# Fitting a helical minibinder to the hydrophobic site of RatA

The ribosome association toxin RatA of Rickettsia prowazekii poses a problem of mixed chemistry. Its helices, strands and loops bring together a broad array of aromatic and aliphatic side chains, interspersed with lysines, serines and exposed backbone. A partner has to cover the nonpolar surface closely, yet any polar group that it takes out of water needs a new hydrogen bond in return.

The target sequence is: MLSFQHTKILPYKPKKLFDLVWDIKSYPQFLPWCAAARIISENNQEVISELVIQLKGLSEKYNSRVINTITDNGIYLIDTVAISGPFEYLKSTWQFIPHSTGTELKFFINFKMTSVILDKLIGSYFTIATEKMILAFEKRAKEVIK

The starting binder, 73 residues long with four helices, is: GELAALLNSKEGAGKYSIKDLDKFAAKLLKENPDPEDFDPDQRQDALIITKFIMLPIFGLSDEEFDEILAEAQ

Predicted complex (target, then binder):
């Protein structure tokens, strides 16, 4: 089981950050590993999507249920649960909370690979990458949000 | 390593899936149980496997992921 959570204050409005994550249809346009994004079903609060992941000669499909919640006090939430793919389970939450200087971003993810062997292998690199993941997201937000 | 060579063959994109990665990961860990001690060829293959799994989770480009790993060294 691999778990990560992090909190950071970012200088953008909550809706701007929410829109960046929620726009699943656009992922193939700017994520080279995402060859296709297919919307199986959608409404204003829920998307069931299939992402085709492609890296070199590797290809796989990941199906997820993605739900947004917008609270009365202006908090934006995006919750993801894996439906199919290489995971025994995956759950993540993006939380965008209004802050006087922008947004308090809280991110949580918890997952386990179906393969115990893969789980062990990526665990070494997962630990190294997780402390820097929010910095990479901030860099992307700076490039996209004006 | 073996995985990198296989993926660069003329078979083209989309030939391999997560089942293939499981076999290569098992082979790597049988050869060396500690990923921190991987030689350069083993490390290359482990990185390909890790990117394929982690890039979609974090929404990172291939370049962004490589930067993160280099800074953690």
């Amino acid at each position: 089981m691999l778990s990560f959570q992090h909190t950071k204050i970012l200088p953008y409005k909550p809706k701007k950050l929410f829109d960046l994550v929620w726009d699943i249809k656009s992922y193939p346009q700017f994520l080279p590993w995402c060859a296709a994004a297919r919307i199986i079903s959608e409404n204003n609060q829920e998307v069931i999507s299939e992402l085709v992941i492609q890296l070199k000669g590797l290809s796989e499909k990941y199906n997820s249920r993605v739900i947004n919640t917008i609270t009365d006090n202006g908090i934006y939430l995006i919750d993801t649960v894996a439906i199919s793919g290489p995971f025994e389970y995956l759950k993540s939450t993006w939380q965008f909370i209004p802050h006087s200087t922008g947004t308090e971003l809280k991110f949580f993810i918890n997952f386990k690979m179906t393969s115990v062997i893969l789980d062990k292998l990526i665990g070494s690199y997962f630990t190294i990458a997780t402390e820097k993941m929010i910095l990479a997201f901030e860099k992307r937000a700076k490039e996209v949000i004006k | 390593g073996e995985l990198a060579a296989l993926l660069n063959s003329k078979e083209g994109a989309g030939k391999y899936s997560i089942k293939d990665l499981d076999k290569f990961a098992a082979k790597l860990l049988k050869e060396n149980p500690d990923p921190e001690d991987f030689d350069p060829d083993q490390r290359q293959d482990a990185l390909i496997i890790t990117k394929f799994i982690m890039l979609p989770i974090f929404g990172l480009s291939d370049e962004e992921f490589d930067e993160i790993l280099a800074e953690a060294q």

All structures and changes in binding described here are computed predictions, not laboratory observations. Each mutant is built on, and compared with, the best design so far, called the current lead.

## The binder's tail and first loop

Following the binder swap Ala72→Tyr, predicted binding to the target is essentially unaltered. The alanine, next to the end of the chain, rests against target Ile128. Tyrosine instead lies along target Lys132 and forms a hydrogen bond with it. One contact is thus traded for another, and a bond to a flexible lysine may be worth little when water can serve equally well. The starting design remains the current lead.

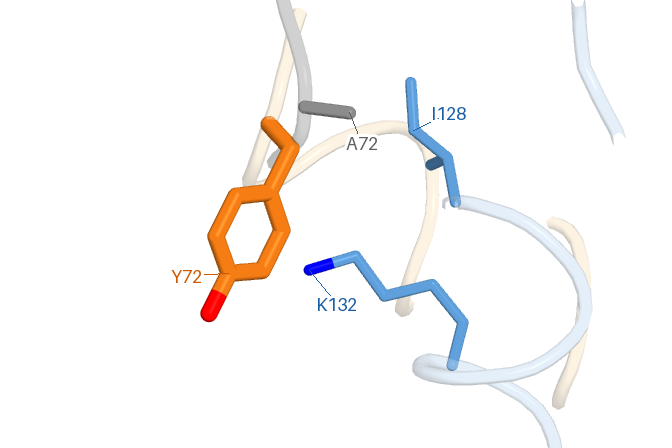
Binder Ala72→Tyr, with the old side chain in gray, the new one in orange, and target Ile128 and Lys132 in blue. Only one of the repeated predictions is pictured each time, with dashes for its possible hydrogen bonds; some don't hold up in repeat predictions, and the text doesn't count them.

Once Ser17→Tyr is made, the binder is expected to grip the target about as tightly as the current lead does. The loop serine only grazes target Ser59 and Glu60, whereas the ring settles against Ser59. A small polar residue offers little hydrophobic surface to bury, which may explain the lack of benefit. The swap is not kept.

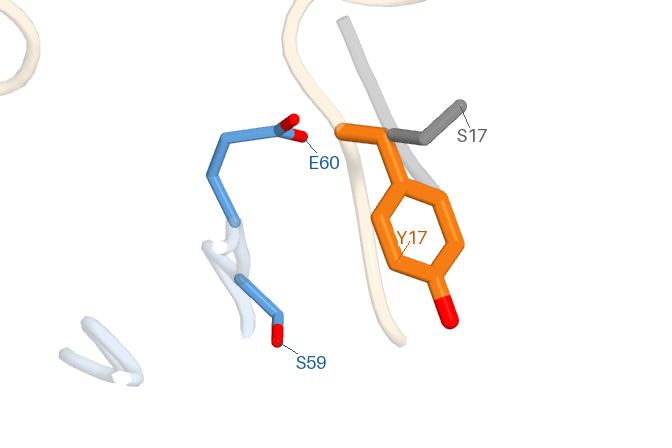
Binder Ser17→Tyr beside target Ser59 and Glu60.

## The faces of the second and third helices

Ile57→Met leaves the design an equally good binder in the model. In the binder's third helix, isoleucine fits among target Phe87, Leu90, Ile109 and Phe111, and methionine reaches the same residues. The pocket seems to accept nonpolar side chains of this size whether branched or straight. Isoleucine stays.

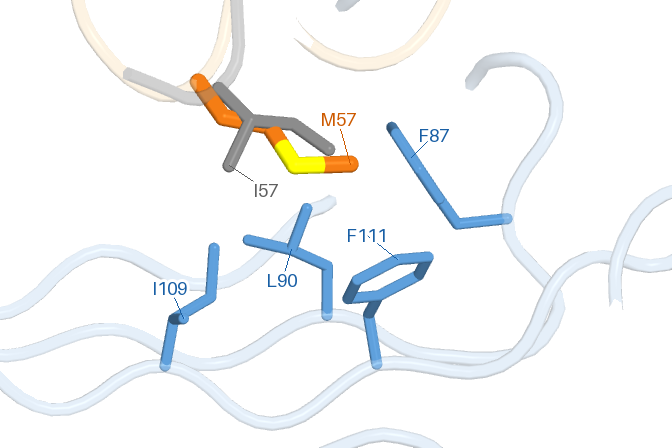
Binder Ile57→Met among target Phe87, Leu90, Ile109 and Phe111.

Following Leu21→Tyr in the second helix, computed binding is reduced. Leucine meets target Leu58, and tyrosine keeps that contact while extending to target Leu118. Elsewhere some backbone hydrogen bonds appear, but binder Phe52 parts from target Ser59 and Glu60, and binder Thr50 from target Tyr125. The larger ring may disturb the surrounding fit, and the two target leucine side chains offer its hydroxyl no partner. The mutant is set aside.

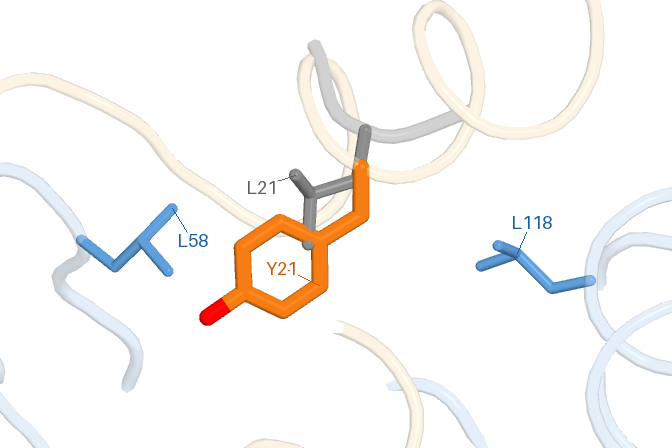
Binder Leu21→Tyr with target Leu58 and Leu118.

With Arg43→Val in place, the binder is predicted to hold the target about as firmly as the current lead does. Both side chains merely brush target Tyr125 from the third helix. So marginal a contact apparently makes little demand on length or charge, and arginine is retained.

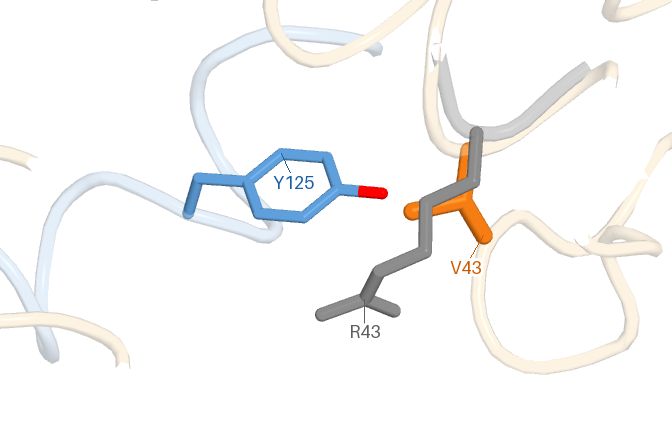
Binder Arg43→Val near target Tyr125.

## Where the third helix turns into a loop

Leu60→Ala makes the design a stronger binder by prediction. The loop leucine contributes a backbone hydrogen bond to target Trp33. Alanine preserves that bond and, despite being smaller, adds packing against target Ala136 and Phe137. Further off, binder Pro35 and Phe38 engage target Tyr125, and binder Lys51 reaches target Met133, although a few other contacts lapse. A methyl group plausibly lets the loop sit closer to the target helix than leucine allows. This mutant becomes the current lead.

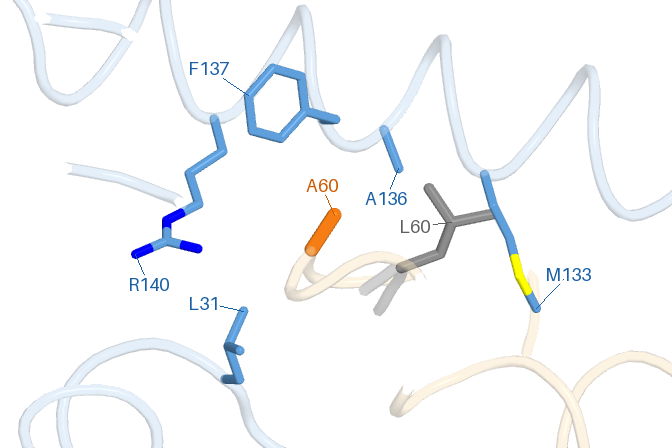
Binder Leu60→Ala with target Leu31, Met133, Ala136, Phe137 and Arg140.

After Phe58→Thr, modelled binding is about the same. Phenylalanine lies among target Trp94, Phe107, Thr130, Met133 and Ile134, of which threonine touches only Phe107. Giving up so much packing would ordinarily be costly, and the mixed gains and losses elsewhere do not explain why it is tolerated. The lead keeps its phenylalanine.

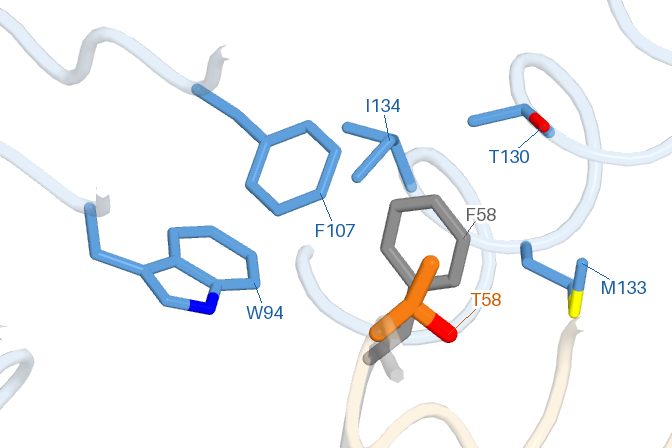
Binder Phe58→Thr among target Trp94, Phe107, Thr130, Met133 and Ile134.

## On and around the target's helical flank

Once Asp22→Glu, Asp37→Ser and Lys51→Leu are made together, the binder is expected to grip the target more tightly than the current lead does. Binder Asp22 hydrogen-bonds to target Ser115 and touches target Leu118. Glutamate, one methylene longer, does both and also packs against target Ser115 and Ile117. Binder position 37 has no lasting contact before or after.

At binder position 51, lysine touches target Met133, while leucine also covers target Ala129 and Lys132. Replacing a positive charge with hydrocarbon beside a target lysine is chemically reasonable, as is the longer reach at position 22, but no single swap can be given the credit. All three pass into the new lead.

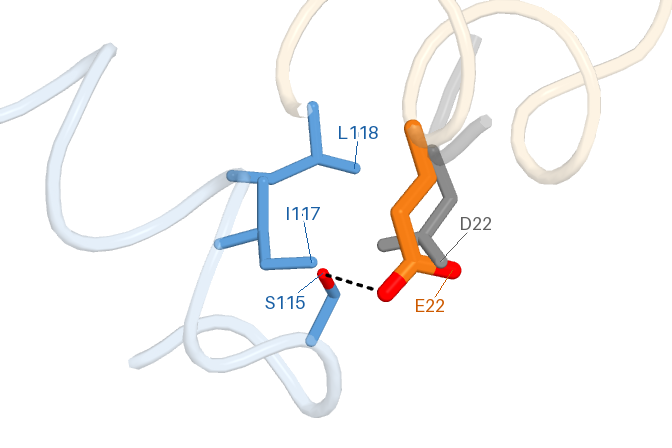
Binder Asp22→Glu with target Ser115, Ile117 and Leu118.

Ile48→Leu leaves the design a stronger binder in the calculation. Neither isomer makes a persistent contact with the target from this place in the third helix, and the gain in contacts is a hydrogen bond between the backbone of binder Pro33 and target Lys120. Direct packing therefore does not explain the result. Leucine generally suits a helix better than β-branched isoleucine, so the effect may work through the binder's own fold. The swap is carried forward.

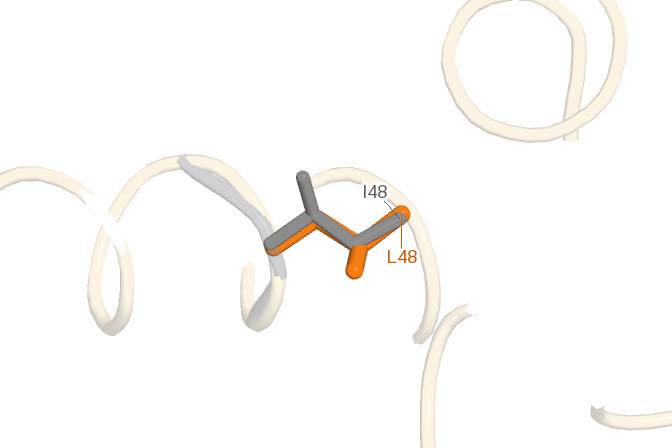
Binder Ile48→Leu, with no target residue near enough to be drawn.

Following Glu36→Asp, predicted binding is practically unchanged. The loop glutamate scarcely reaches target Ser124, while aspartate forms a hydrogen bond to it. Binder Glu63 meanwhile loses its packing against target Lys139. The new bond may do little more than replace bonds to water, and the swap is not adopted.

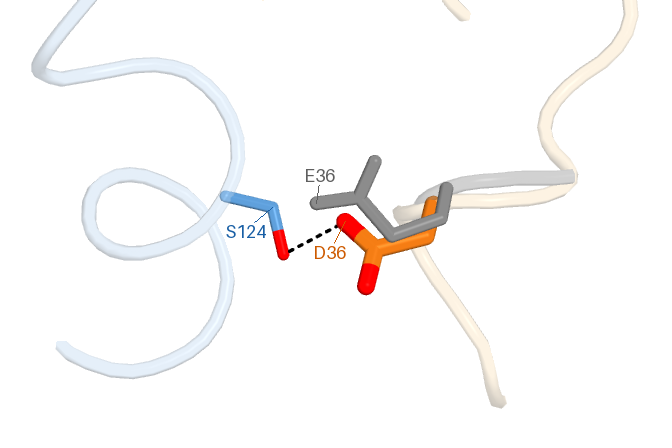
Binder Glu36→Asp next to target Ser124.

Once Ala46→Leu is made, the binder is predicted to grip the target far more loosely than the current lead does. Alanine in the third helix nestles against target Leu121 and Tyr125, and leucine finds only the same partners. Contacts appear nearer the binder's N-terminus, but its second helix loses ground: Glu22 and Ala26 leave target Ile117, and Ala25 leaves target Leu121. The likely reading is that a methyl already fills the space, so that extra bulk wedges the surfaces apart. Alanine is retained.

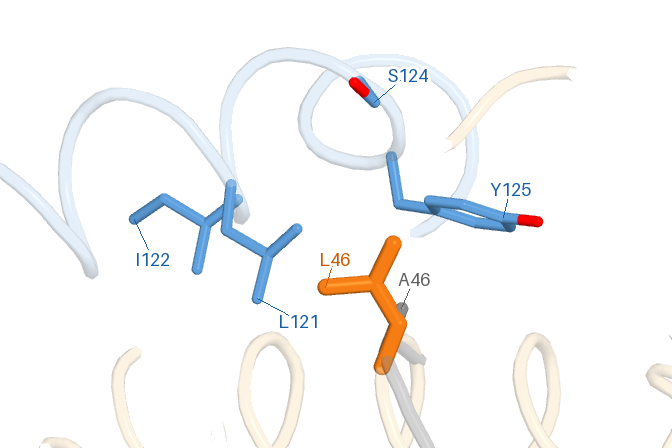
Binder Ala46→Leu with target Leu121, Ile122, Ser124 and Tyr125.

The combination of Tyr16→Met, Glu22→Phe and Ala26→Tyr leaves a far weaker binder by prediction. In the lead, the backbone of binder Tyr16 pairs with that of target Gly57 and Ser59, and the residue also rests on target Leu58. Binder Glu22 bonds to target Ser115, and binder Ala26 abuts target Ile117. The mutant cannot be placed reliably on the target, so its contacts are unknown. Phenylalanine cannot supply glutamate's side-chain hydrogen bond, and two new rings might crowd the second helix, but the cause remains open. None of these swaps is kept.

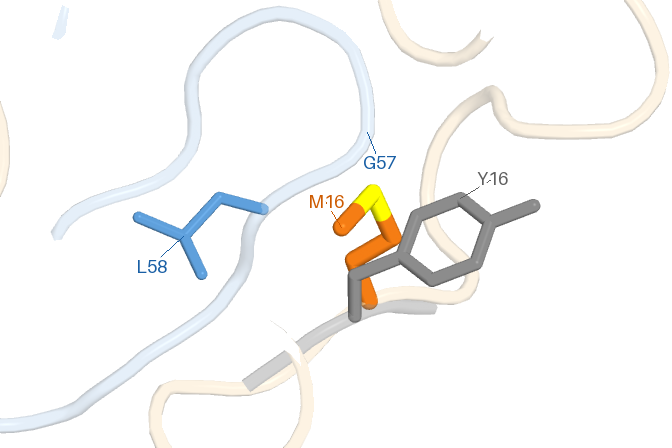
Binder Tyr16→Met beside target Gly57 and Leu58.

## Around target Trp33 and the neighbouring strands

Following the binder swap Leu55→Phe, computed binding is reduced. Leucine in the third helix touches target Trp33 and Met133. Phenylalanine keeps both and adds the target's own Leu55. Although further contacts form elsewhere, the adjacent binder Pro56 loses its hold on target Trp33, which suggests that the ring gains room at a neighbour's expense. The lead is unchanged.

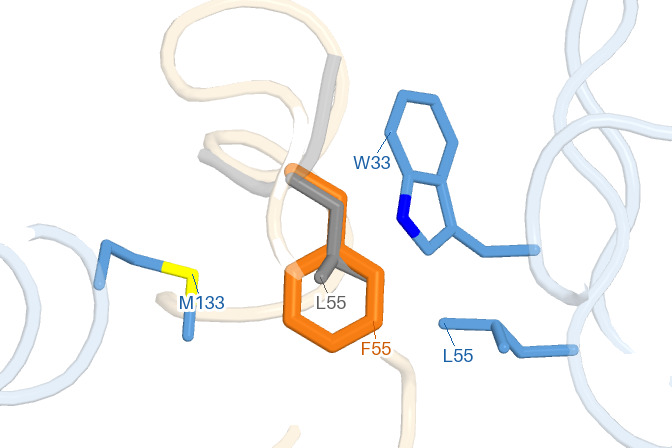
Binder Leu55→Phe with target Trp33, Leu55 and Met133.

Once Leu51→Asp, Ile53→Val and Leu55→Asp are made in the binder, it is expected to hold the target far more loosely than the current lead does. Asp51 forms a salt bridge with target Lys132 and touches target Trp33, but gives up leucine's packing on target Ala129, Lys132 and Met133. Val53 keeps the backbone hydrogen bond to target Tyr62 and the contacts with target Met113 and Ile122, while falling short of target Phe87 and Leu118. Asp55 stays against target Trp33 and exchanges target Met133 for target Ile53.

Stripping water from two carboxylates in largely nonpolar surroundings probably costs more than a salt bridge repays, though that cannot be separated from the shortening at position 53. The mutant is discarded.

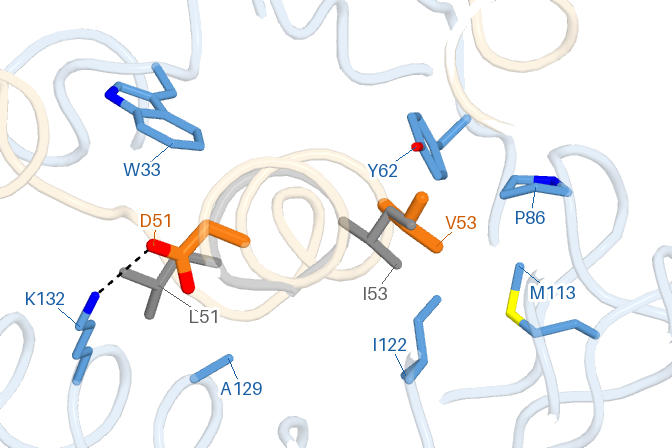
Binder Ile53→Val and Leu51→Asp with target Trp33, Tyr62, Pro86, Met113, Ile122, Ala129 and Lys132.

Phe65→Leu leaves the design a weaker binder in the model. This fourth-helix phenylalanine, which touches target Ala129 in the starting design, lies across target Leu55, Lys56 and Leu58 in the current lead. Leucine reaches only target Leu55, and among other shifts the backbone bond from binder Pro33 to target Lys120 disappears. The breadth of the ring seems to matter here as well as its hydrophobicity, and phenylalanine stays.

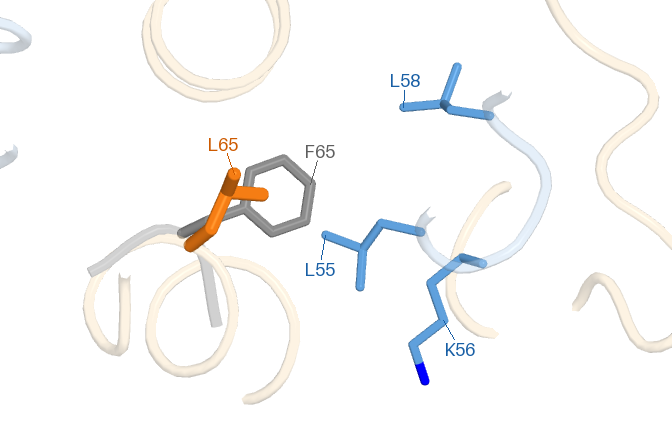
Binder Phe65→Leu against target Leu55, Lys56 and Leu58.

## The interface as a whole

The best design carries Asp22→Glu, Asp37→Ser, Ile48→Leu, Lys51→Leu and Leu60→Ala. It is predicted to bind far better than the starting design, and its interface is modelled with confidence.

Its sequence is: GELAALLNSKEGAGKYSIKDLEKFAAKLLKENPDPESFDPDQRQDALLITLFIMLPIFGASDEEFDEILAEAQ

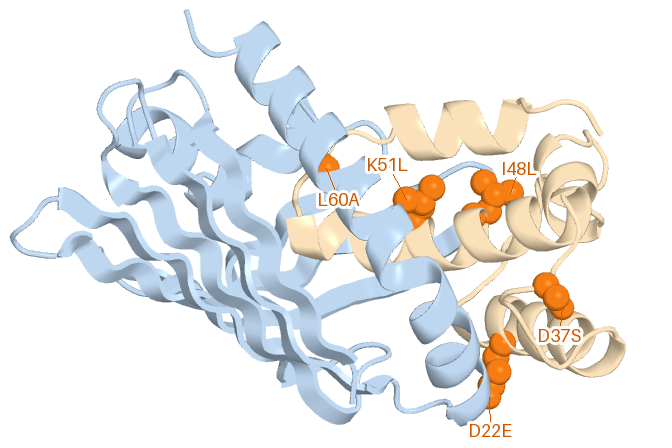
The whole complex, with the target in pale blue, the binder in pale orange, and side chains that differ from the start as orange spheres.

The predictions favor a binder whose third helix carries the interface with nonpolar side chains. Binder Leu51, Met54 and Leu55 cover the target helix around Ala129 and Met133, while binder Phe52, Ile53, Pro56 and Ile57 reach the target's strands and adjoining loops. Binder Phe58 is also well surrounded, although threonine serves about as well there, as does methionine at 57. Around this core, the favored design pairs its backbone at position 16 with target Gly57 and Ser59, offers target Ser115 a hydrogen-bond acceptor at 22, and spreads an aromatic ring at 65. Leucine is preferred to isoleucine at 48, apparently for indirect reasons. Glu22, Ser37 and Leu51 are supported only as a set.

The predictions also favor restraint in size, with alanine over leucine at binder positions 46 and 60, leucine over tyrosine at 21, and leucine over phenylalanine at 55. Extra peripheral hydrogen bonds at 36 and 72 bring no clear computed gain. The features to avoid are added bulk where the surfaces already meet and, on the less direct evidence of a combined mutant, carboxylates on the hydrophobic face of the third helix.